The target is a Fis family transcriptional regulator from Paraburkholderia.

Target sequence: MAGSPDSRKTQRHSRKKPLTREMLLPIPAVNARAASLERHLALVKMRSGHGNADVMSCLLKTVYMTYFLHEAQYGRSAFEPFRDAERVLTQSVRSAELKDGWSLPDNDCAIIETILTLHDRQLDSVPAHLLATAQERLNRFISSDRISPIPPDIAVDAATP

Starting binder sequence: MLDYEFADDEEEEAFIALKIILLTDRINNFRRHHHHHDHHEYQHLLNLLHRWLELYREVRRRR

Every structure and outcome described here comes from computation, and none has been measured in an assay.

The first variant applies K19E+D25A to the starting binder, which serves as the parent sequence until something outranks it. In the binder's first helix, K19 hydrogen bonds to the backbone of target F141, S144 and R146 and lies against I142, while D25 bonds to target S57 and pairs with K61. The variant ranks far worse and cannot be placed reliably on the target. Glutamate cannot donate hydrogen bonds as lysine does, and alanine cannot form a salt bridge, so either loss could be responsible.

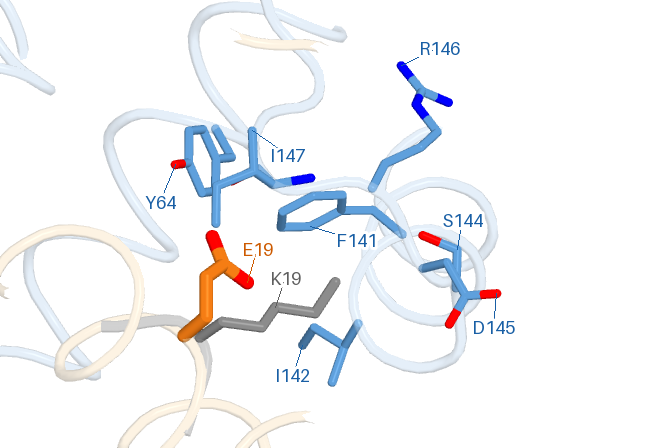
K19E laid onto the parent's pose near target F141, I142, S144 and R146, with the old side chain gray, the new one orange and target residues blue. Here and below, any dashes link polar atoms that lie close in one sampled model; the text goes by what most predictions agree on, which may be fewer bonds.

L22F changes a first-helix leucine that sits among target S57, L60, K61 and I142. The modelled interface deteriorates sharply. Phenylalanine keeps those neighbors and also reaches target Y64 and F141, but binder I21 loses touch with target S57. The ring probably crowds a space that leucine already fills, so extra contacts need not mean a better fit.

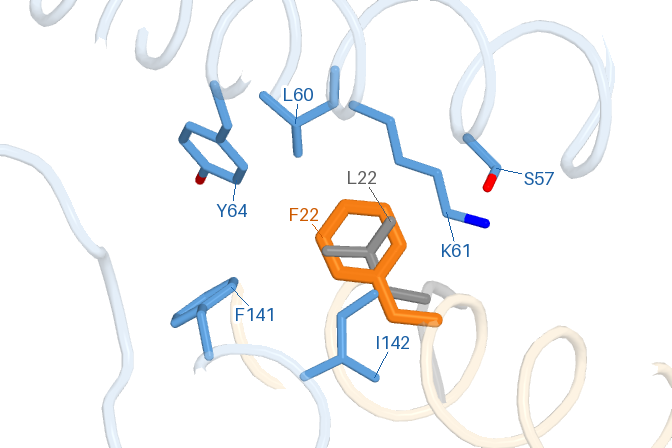
L22F among target S57, L60, K61, Y64, F141 and I142.

In L18R+L48F, the binder's L18 starts against target M56, L60, T90 and V93, and L48, in the second helix, along target S143, S144 and D145. This variant is predicted to bind more weakly. R18 gains a salt bridge to target E86 and hydrogen bonds to T90 and the I147 backbone, but leaves M56 and V93. F48 loses target D145, and binder Y4 separates from target R83. The new polar bonds may not repay the cost of putting a charge in a largely nonpolar patch, though F48 could also contribute.

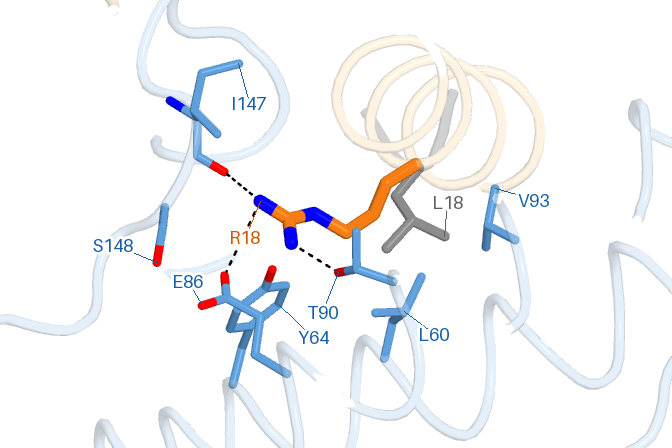
L18R with target L60, E86, T90, V93 and I147.

L22W puts tryptophan in place of the leucine between target S57, L60, K61 and I142. It is predicted to be severely damaging, and no dependable bound arrangement emerges. With both aromatic replacements faring badly, the likely explanation is that this site has too little room for a rigid ring.

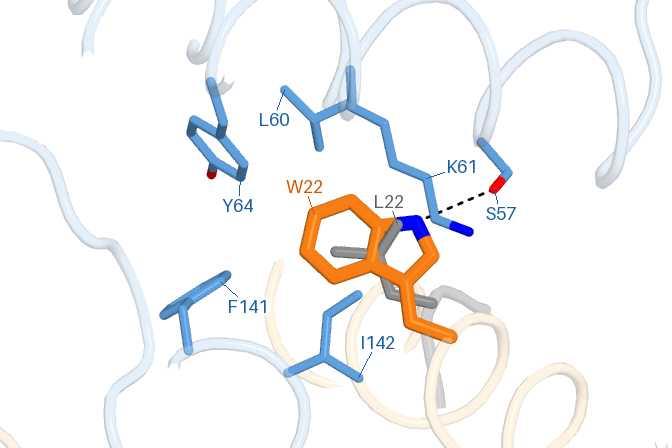
L22W beside target S57, L60, K61 and I142.

W52E replaces a second-helix tryptophan that covers the target loop at D145, R146 and I147. The variant ranks worse. E52 makes no lasting contact, and three hydrogen bonds disappear elsewhere: binder Y4 to target R83, K19 to the target F141 backbone, and D25 to target S57. The broad indole ring may steady the whole binder against the loop, which a small acid near target D145 is poorly suited to do.

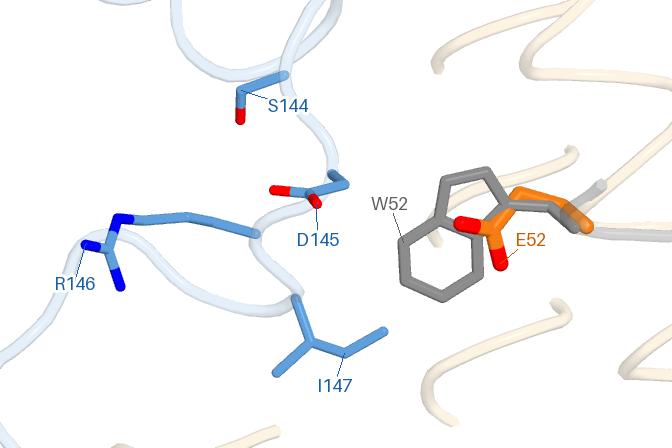
W52E at the target loop from S144 to I147.

Y4E+W52Q changes the same tryptophan together with Y4, a residue in the binder's N-terminal loop that hydrogen bonds to target R83 and rests against R83 and I147. The result is expected to be a weaker binder. E4 finds no stable partner despite the nearby target arginines, and Q52 only grazes target D145 and I147. Losing aromatic surface is a plausible cause, but the two shares cannot be separated.

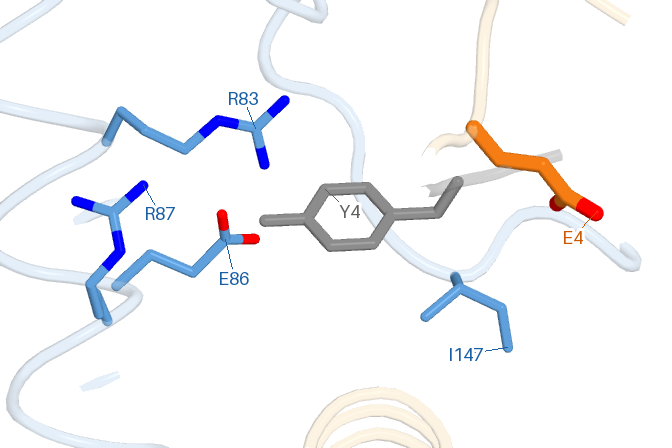
Y4E near target R83, E86, R87 and I147.

E10K+L18Y alters two first-helix residues: E10, which forms a salt bridge with target R94, and L18, which meets target M56, L60, T90 and V93. The pair ranks far below the parent sequence, with no trustworthy model of the complex. Lysine would face a like charge, and tyrosine may be too bulky and polar for the leucine's site. Either could be enough.

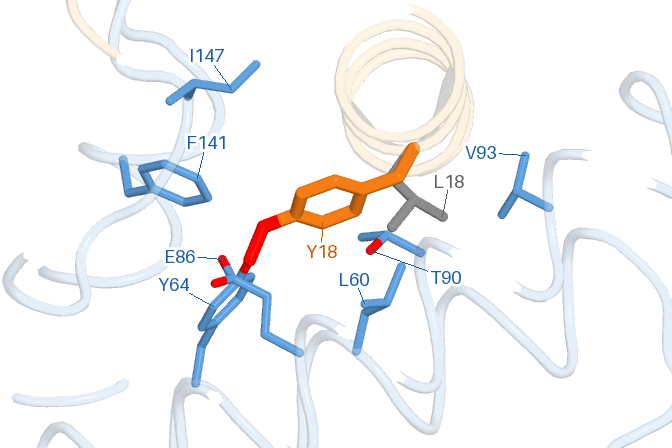
L18Y with target L60, Y64, E86, T90 and V93.

R63K changes the binder's C-terminal residue, which forms a salt bridge with target E97. The mutation is predicted to be tolerated, ranking about level with the parent sequence, and is not carried forward. K63 has no persistent contact with the target. A salt bridge at an exposed and presumably mobile chain end seems to contribute little.

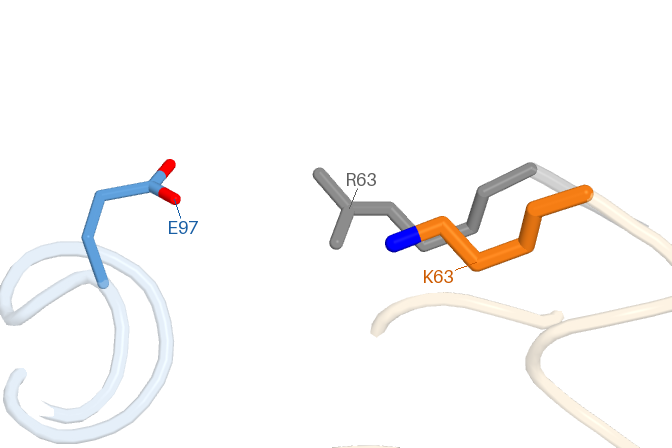
R63K near target E97.

A14E lengthens a first-helix alanine whose only contact is target T90. The modelled interface deteriorates. E14 keeps T90, reaches target V93 and forms a salt bridge with R94, while binder W52 loses contact with target R146. The contacts do not readily explain the decline, although partly burying a carboxylate beside V93 may cost more than the bridge returns.

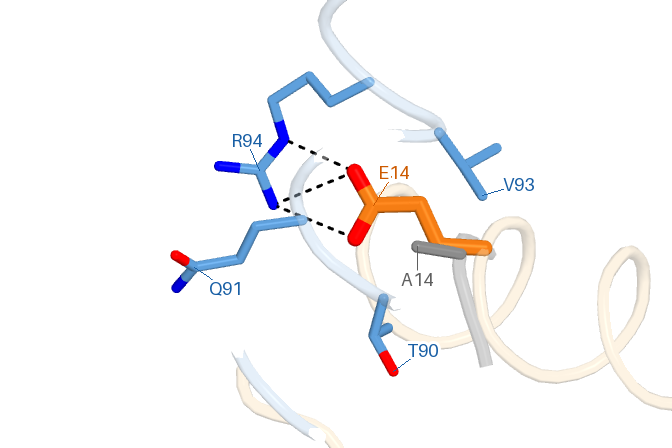
A14E with target T90, Q91, V93 and R94.

L2Y+L23W introduces two aromatic side chains. L2, in the binder's N-terminal loop, just brushes target I147, and L23, in the first helix, leans on target I142. The variant is expected to be a much weaker binder, and its position on the target is uncertain. Tryptophan might obstruct the approach to I142, but nothing separates its effect from that of Y2.

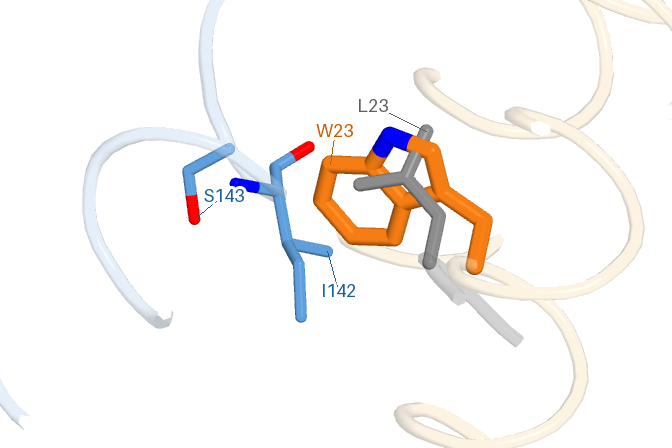
L23W beside target I142 and S143.

A14L returns to the alanine facing target T90. This variant is predicted to bind more tightly and becomes the parent sequence. L14 spreads across target T90, Q91, V93 and R94, and binder L22 now reaches target Y64. Given the result with glutamate, length alone does not seem to be the benefit. Leucine probably succeeds by covering V93 and the carbon-rich parts of its neighbors without burying a charge.

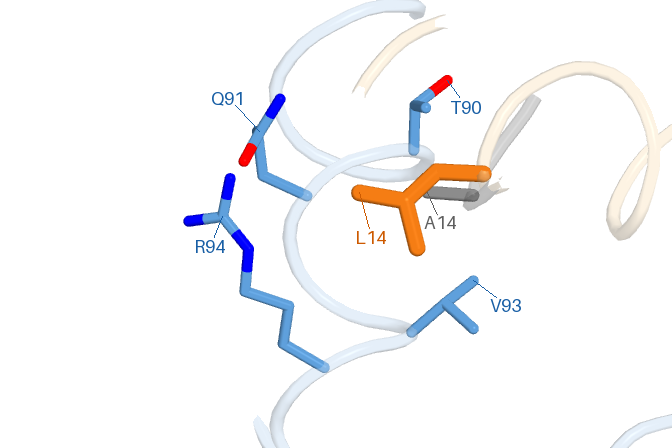
A14L against target T90, Q91, V93 and R94.

E41Q+R51H alters two polar contacts of the second helix, the hydrogen bond from E41 to target S143 and the salt bridge from R51 to target D145. It ranks worse than the new parent sequence. Q41 keeps only a faint contact with S143, H51 has no consistent partner, and binder Y4 slips off target S148. Glutamine is a weaker acceptor than glutamate, and histidine is shorter than arginine and mostly neutral, so both may loosen the hold on this part of the target.

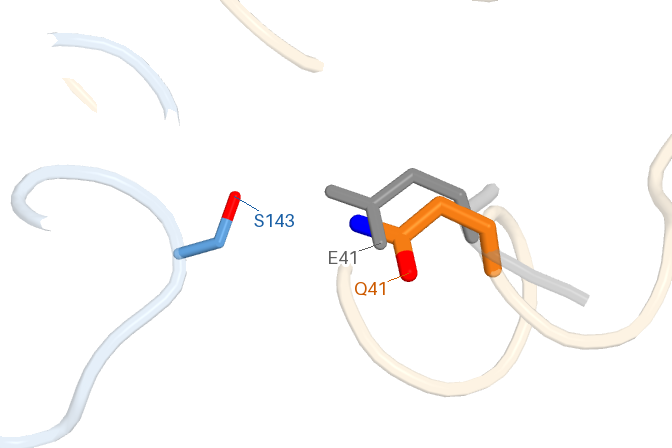
E41Q beside target S143.

Next comes F6M+E10D. The binder's loop residue F6 lies against target I147, and E10 pairs with target R94. The combination is predicted to be damaging. M6 no longer holds I147, D10 hardly reaches R94, and binder Y4 loses its contacts with target R83 and S148. Aspartate keeps the charge but may be too short, while flexible methionine may support the loop less well than a ring.

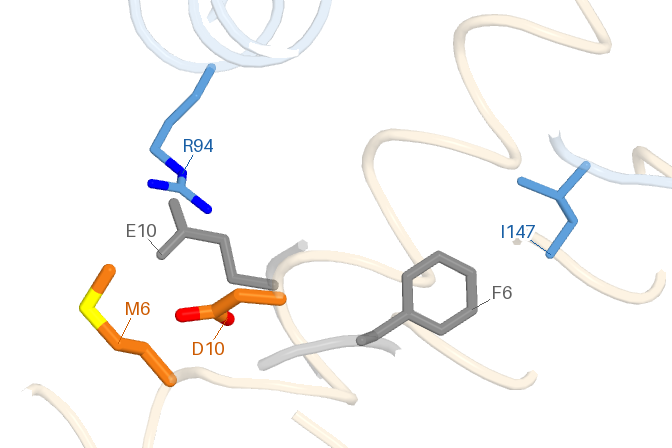
F6M+E10D with target R94 and I147.

W52F substitutes a smaller aromatic residue for the tryptophan over target D145, R146 and I147. The modelled interface deteriorates greatly, to the point that no bound pose is credible. Aromatic character alone appears insufficient, and the size and shape of tryptophan probably matter. The contacts do not explain why the drop is steeper than it was with glutamate.

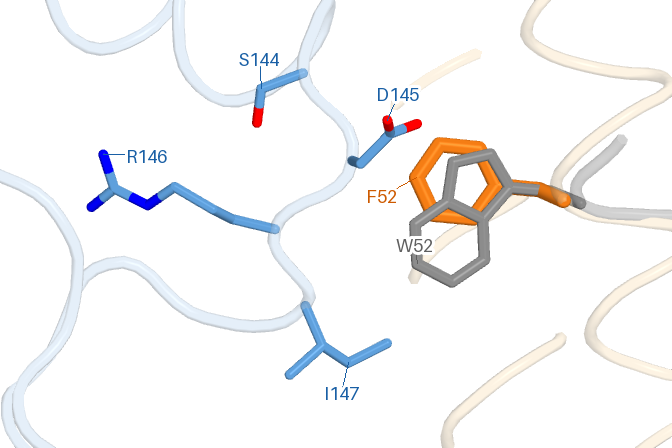
W52F laid onto the parent's pose at the target loop from S144 to I147.

Y4W+L14A enlarges Y4 and restores the original alanine at position 14. In the parent sequence, Y4 hydrogen bonds to target R83 and R87 and touches I147 and S148, while L14 covers target T90, Q91, V93 and R94. The variant is predicted to bind far more weakly. W4 retains the ring's packing but neither hydrogen bond, A14 reaches only T90 and V93, and binder E11 loses its salt bridge to target R87. Undoing the leucine gain probably accounts for part of the decline, and the missing tyrosine hydroxyl may add to it.

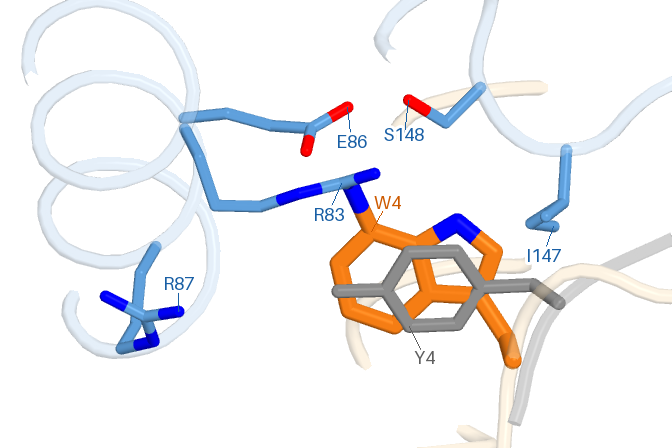
Y4W among target R83, R87, I147 and S148.

D3H changes an aspartate in the binder's N-terminal loop that lies against target R146 and forms a salt bridge with it. This variant ranks below the parent sequence. H3 makes no sustained contact, which suggests that the negative charge helps tether the loop. Unlike the pairing at the binder's other end, this one appears to matter.

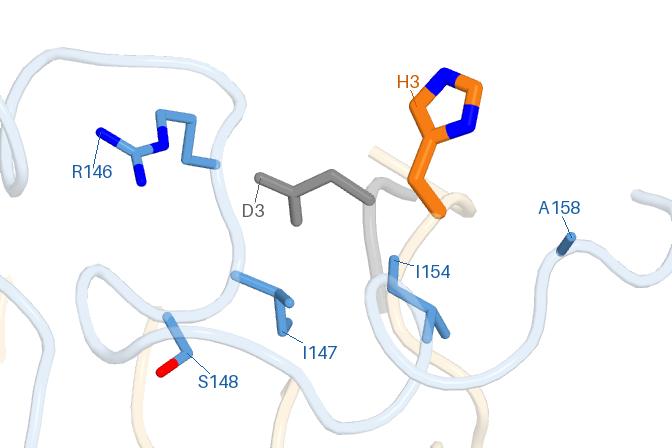
D3H near target R146, I147 and S148.

Y4R+F15W replaces the tyrosine bonded to target R83 and R87, along with first-helix F15, which contacts target E86, T90 and I147. A weaker binder is expected. R4 touches target I147 and hydrogen bonds to S148 but abandons both arginines, while W15 keeps the phenylalanine's partners. Binder E11 also loses target R87, and L14 loses target Q91. Repulsion between R4 and the target arginines is plausible, though the bulk of W15 cannot be ruled out.

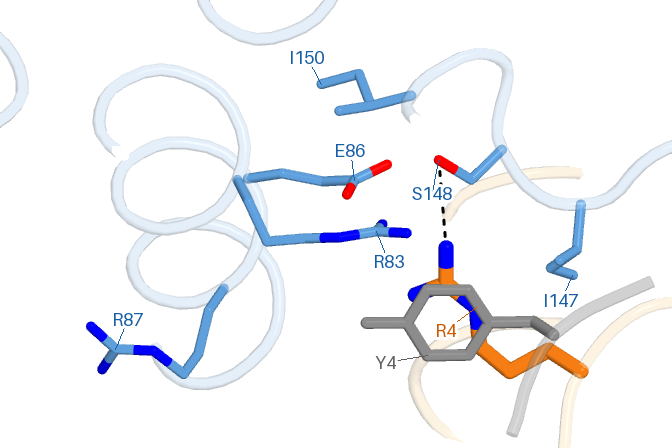
Y4R near target R83, R87, I147 and S148.

L45R changes a second-helix leucine resting on target S143. The mutation is predicted to be strongly damaging. R45 scarcely meets the serine, and binder E41 and H44 both lose their hydrogen bonds to it. A new contact between binder K19 and target F141 does not compensate. Leucine probably seats this helix so that its polar neighbors line up, a role poorly filled by a long, charged side chain.

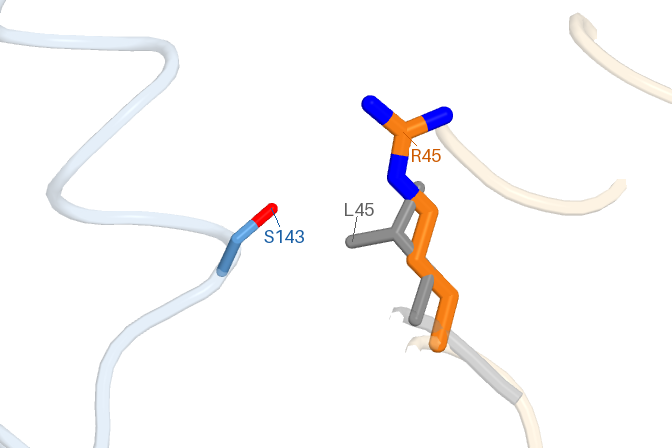
L45R beside target S143.

A17T+L23I makes two changes in the first helix, where A17 has no regular contact with the target and L23 now only skims target I142. The modelled interface improves, and this variant becomes the parent sequence. T17 lightly touches target V93, I23 remains in marginal contact with I142, and binder L48 loses target S144. These small shifts do not explain the gain, and neither mutation can be credited alone.

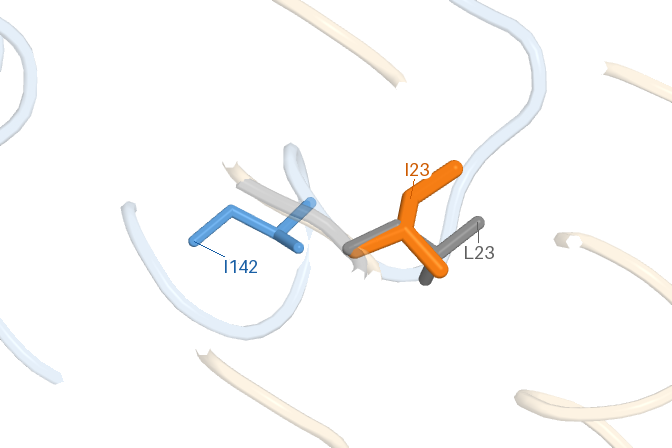
L23I beside target I142.

The best design overall carries A14L+A17T+L23I. It ranks better than the starting binder, and its interface is predicted with confidence.

Final binder sequence: MLDYEFADDEEEELFITLKIILITDRINNFRRHHHHHDHHEYQHLLNLLHRWLELYREVRRRR

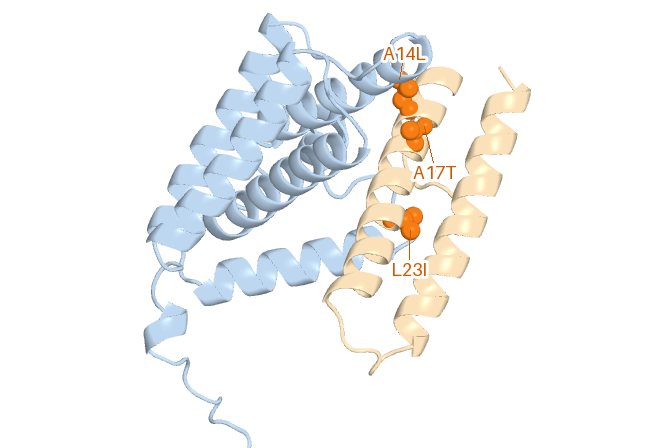
The whole final complex, with the target pale blue, the binder pale orange and the side chains that differ from the start shown as orange spheres.

For this target, the predictions favor a first helix with closely fitting nonpolar side chains. Leucine at binder position 14 covers target T90, Q91, V93 and R94, and is the only gain traced to a single mutation. L18 and L22 fit around target L60, flanked by F15 and I21. Aromatic rings at 22 and glutamate at 14 are disfavored, and variants with arginine or tyrosine at 18 also rank worse. T17 and I23 are supported only as a pair.

Along target F141 to I147, the predictions favor tryptophan at binder position 52, leucine at 45 and aspartate at 3, each supported by single mutations. They also favor keeping K19 for the target backbone, E41 for target S143, R51 for target D145, D25 for target K61, E10 for target R94, and the rings of Y4 and F6 for target I147, although that evidence comes from combined mutations. Binder position 63 appears to matter little. The changes to avoid are extra bulk in snug sites, new charges in nonpolar ones and shortened salt-bridge partners, since even a variant that gains contacts can be predicted to bind more weakly.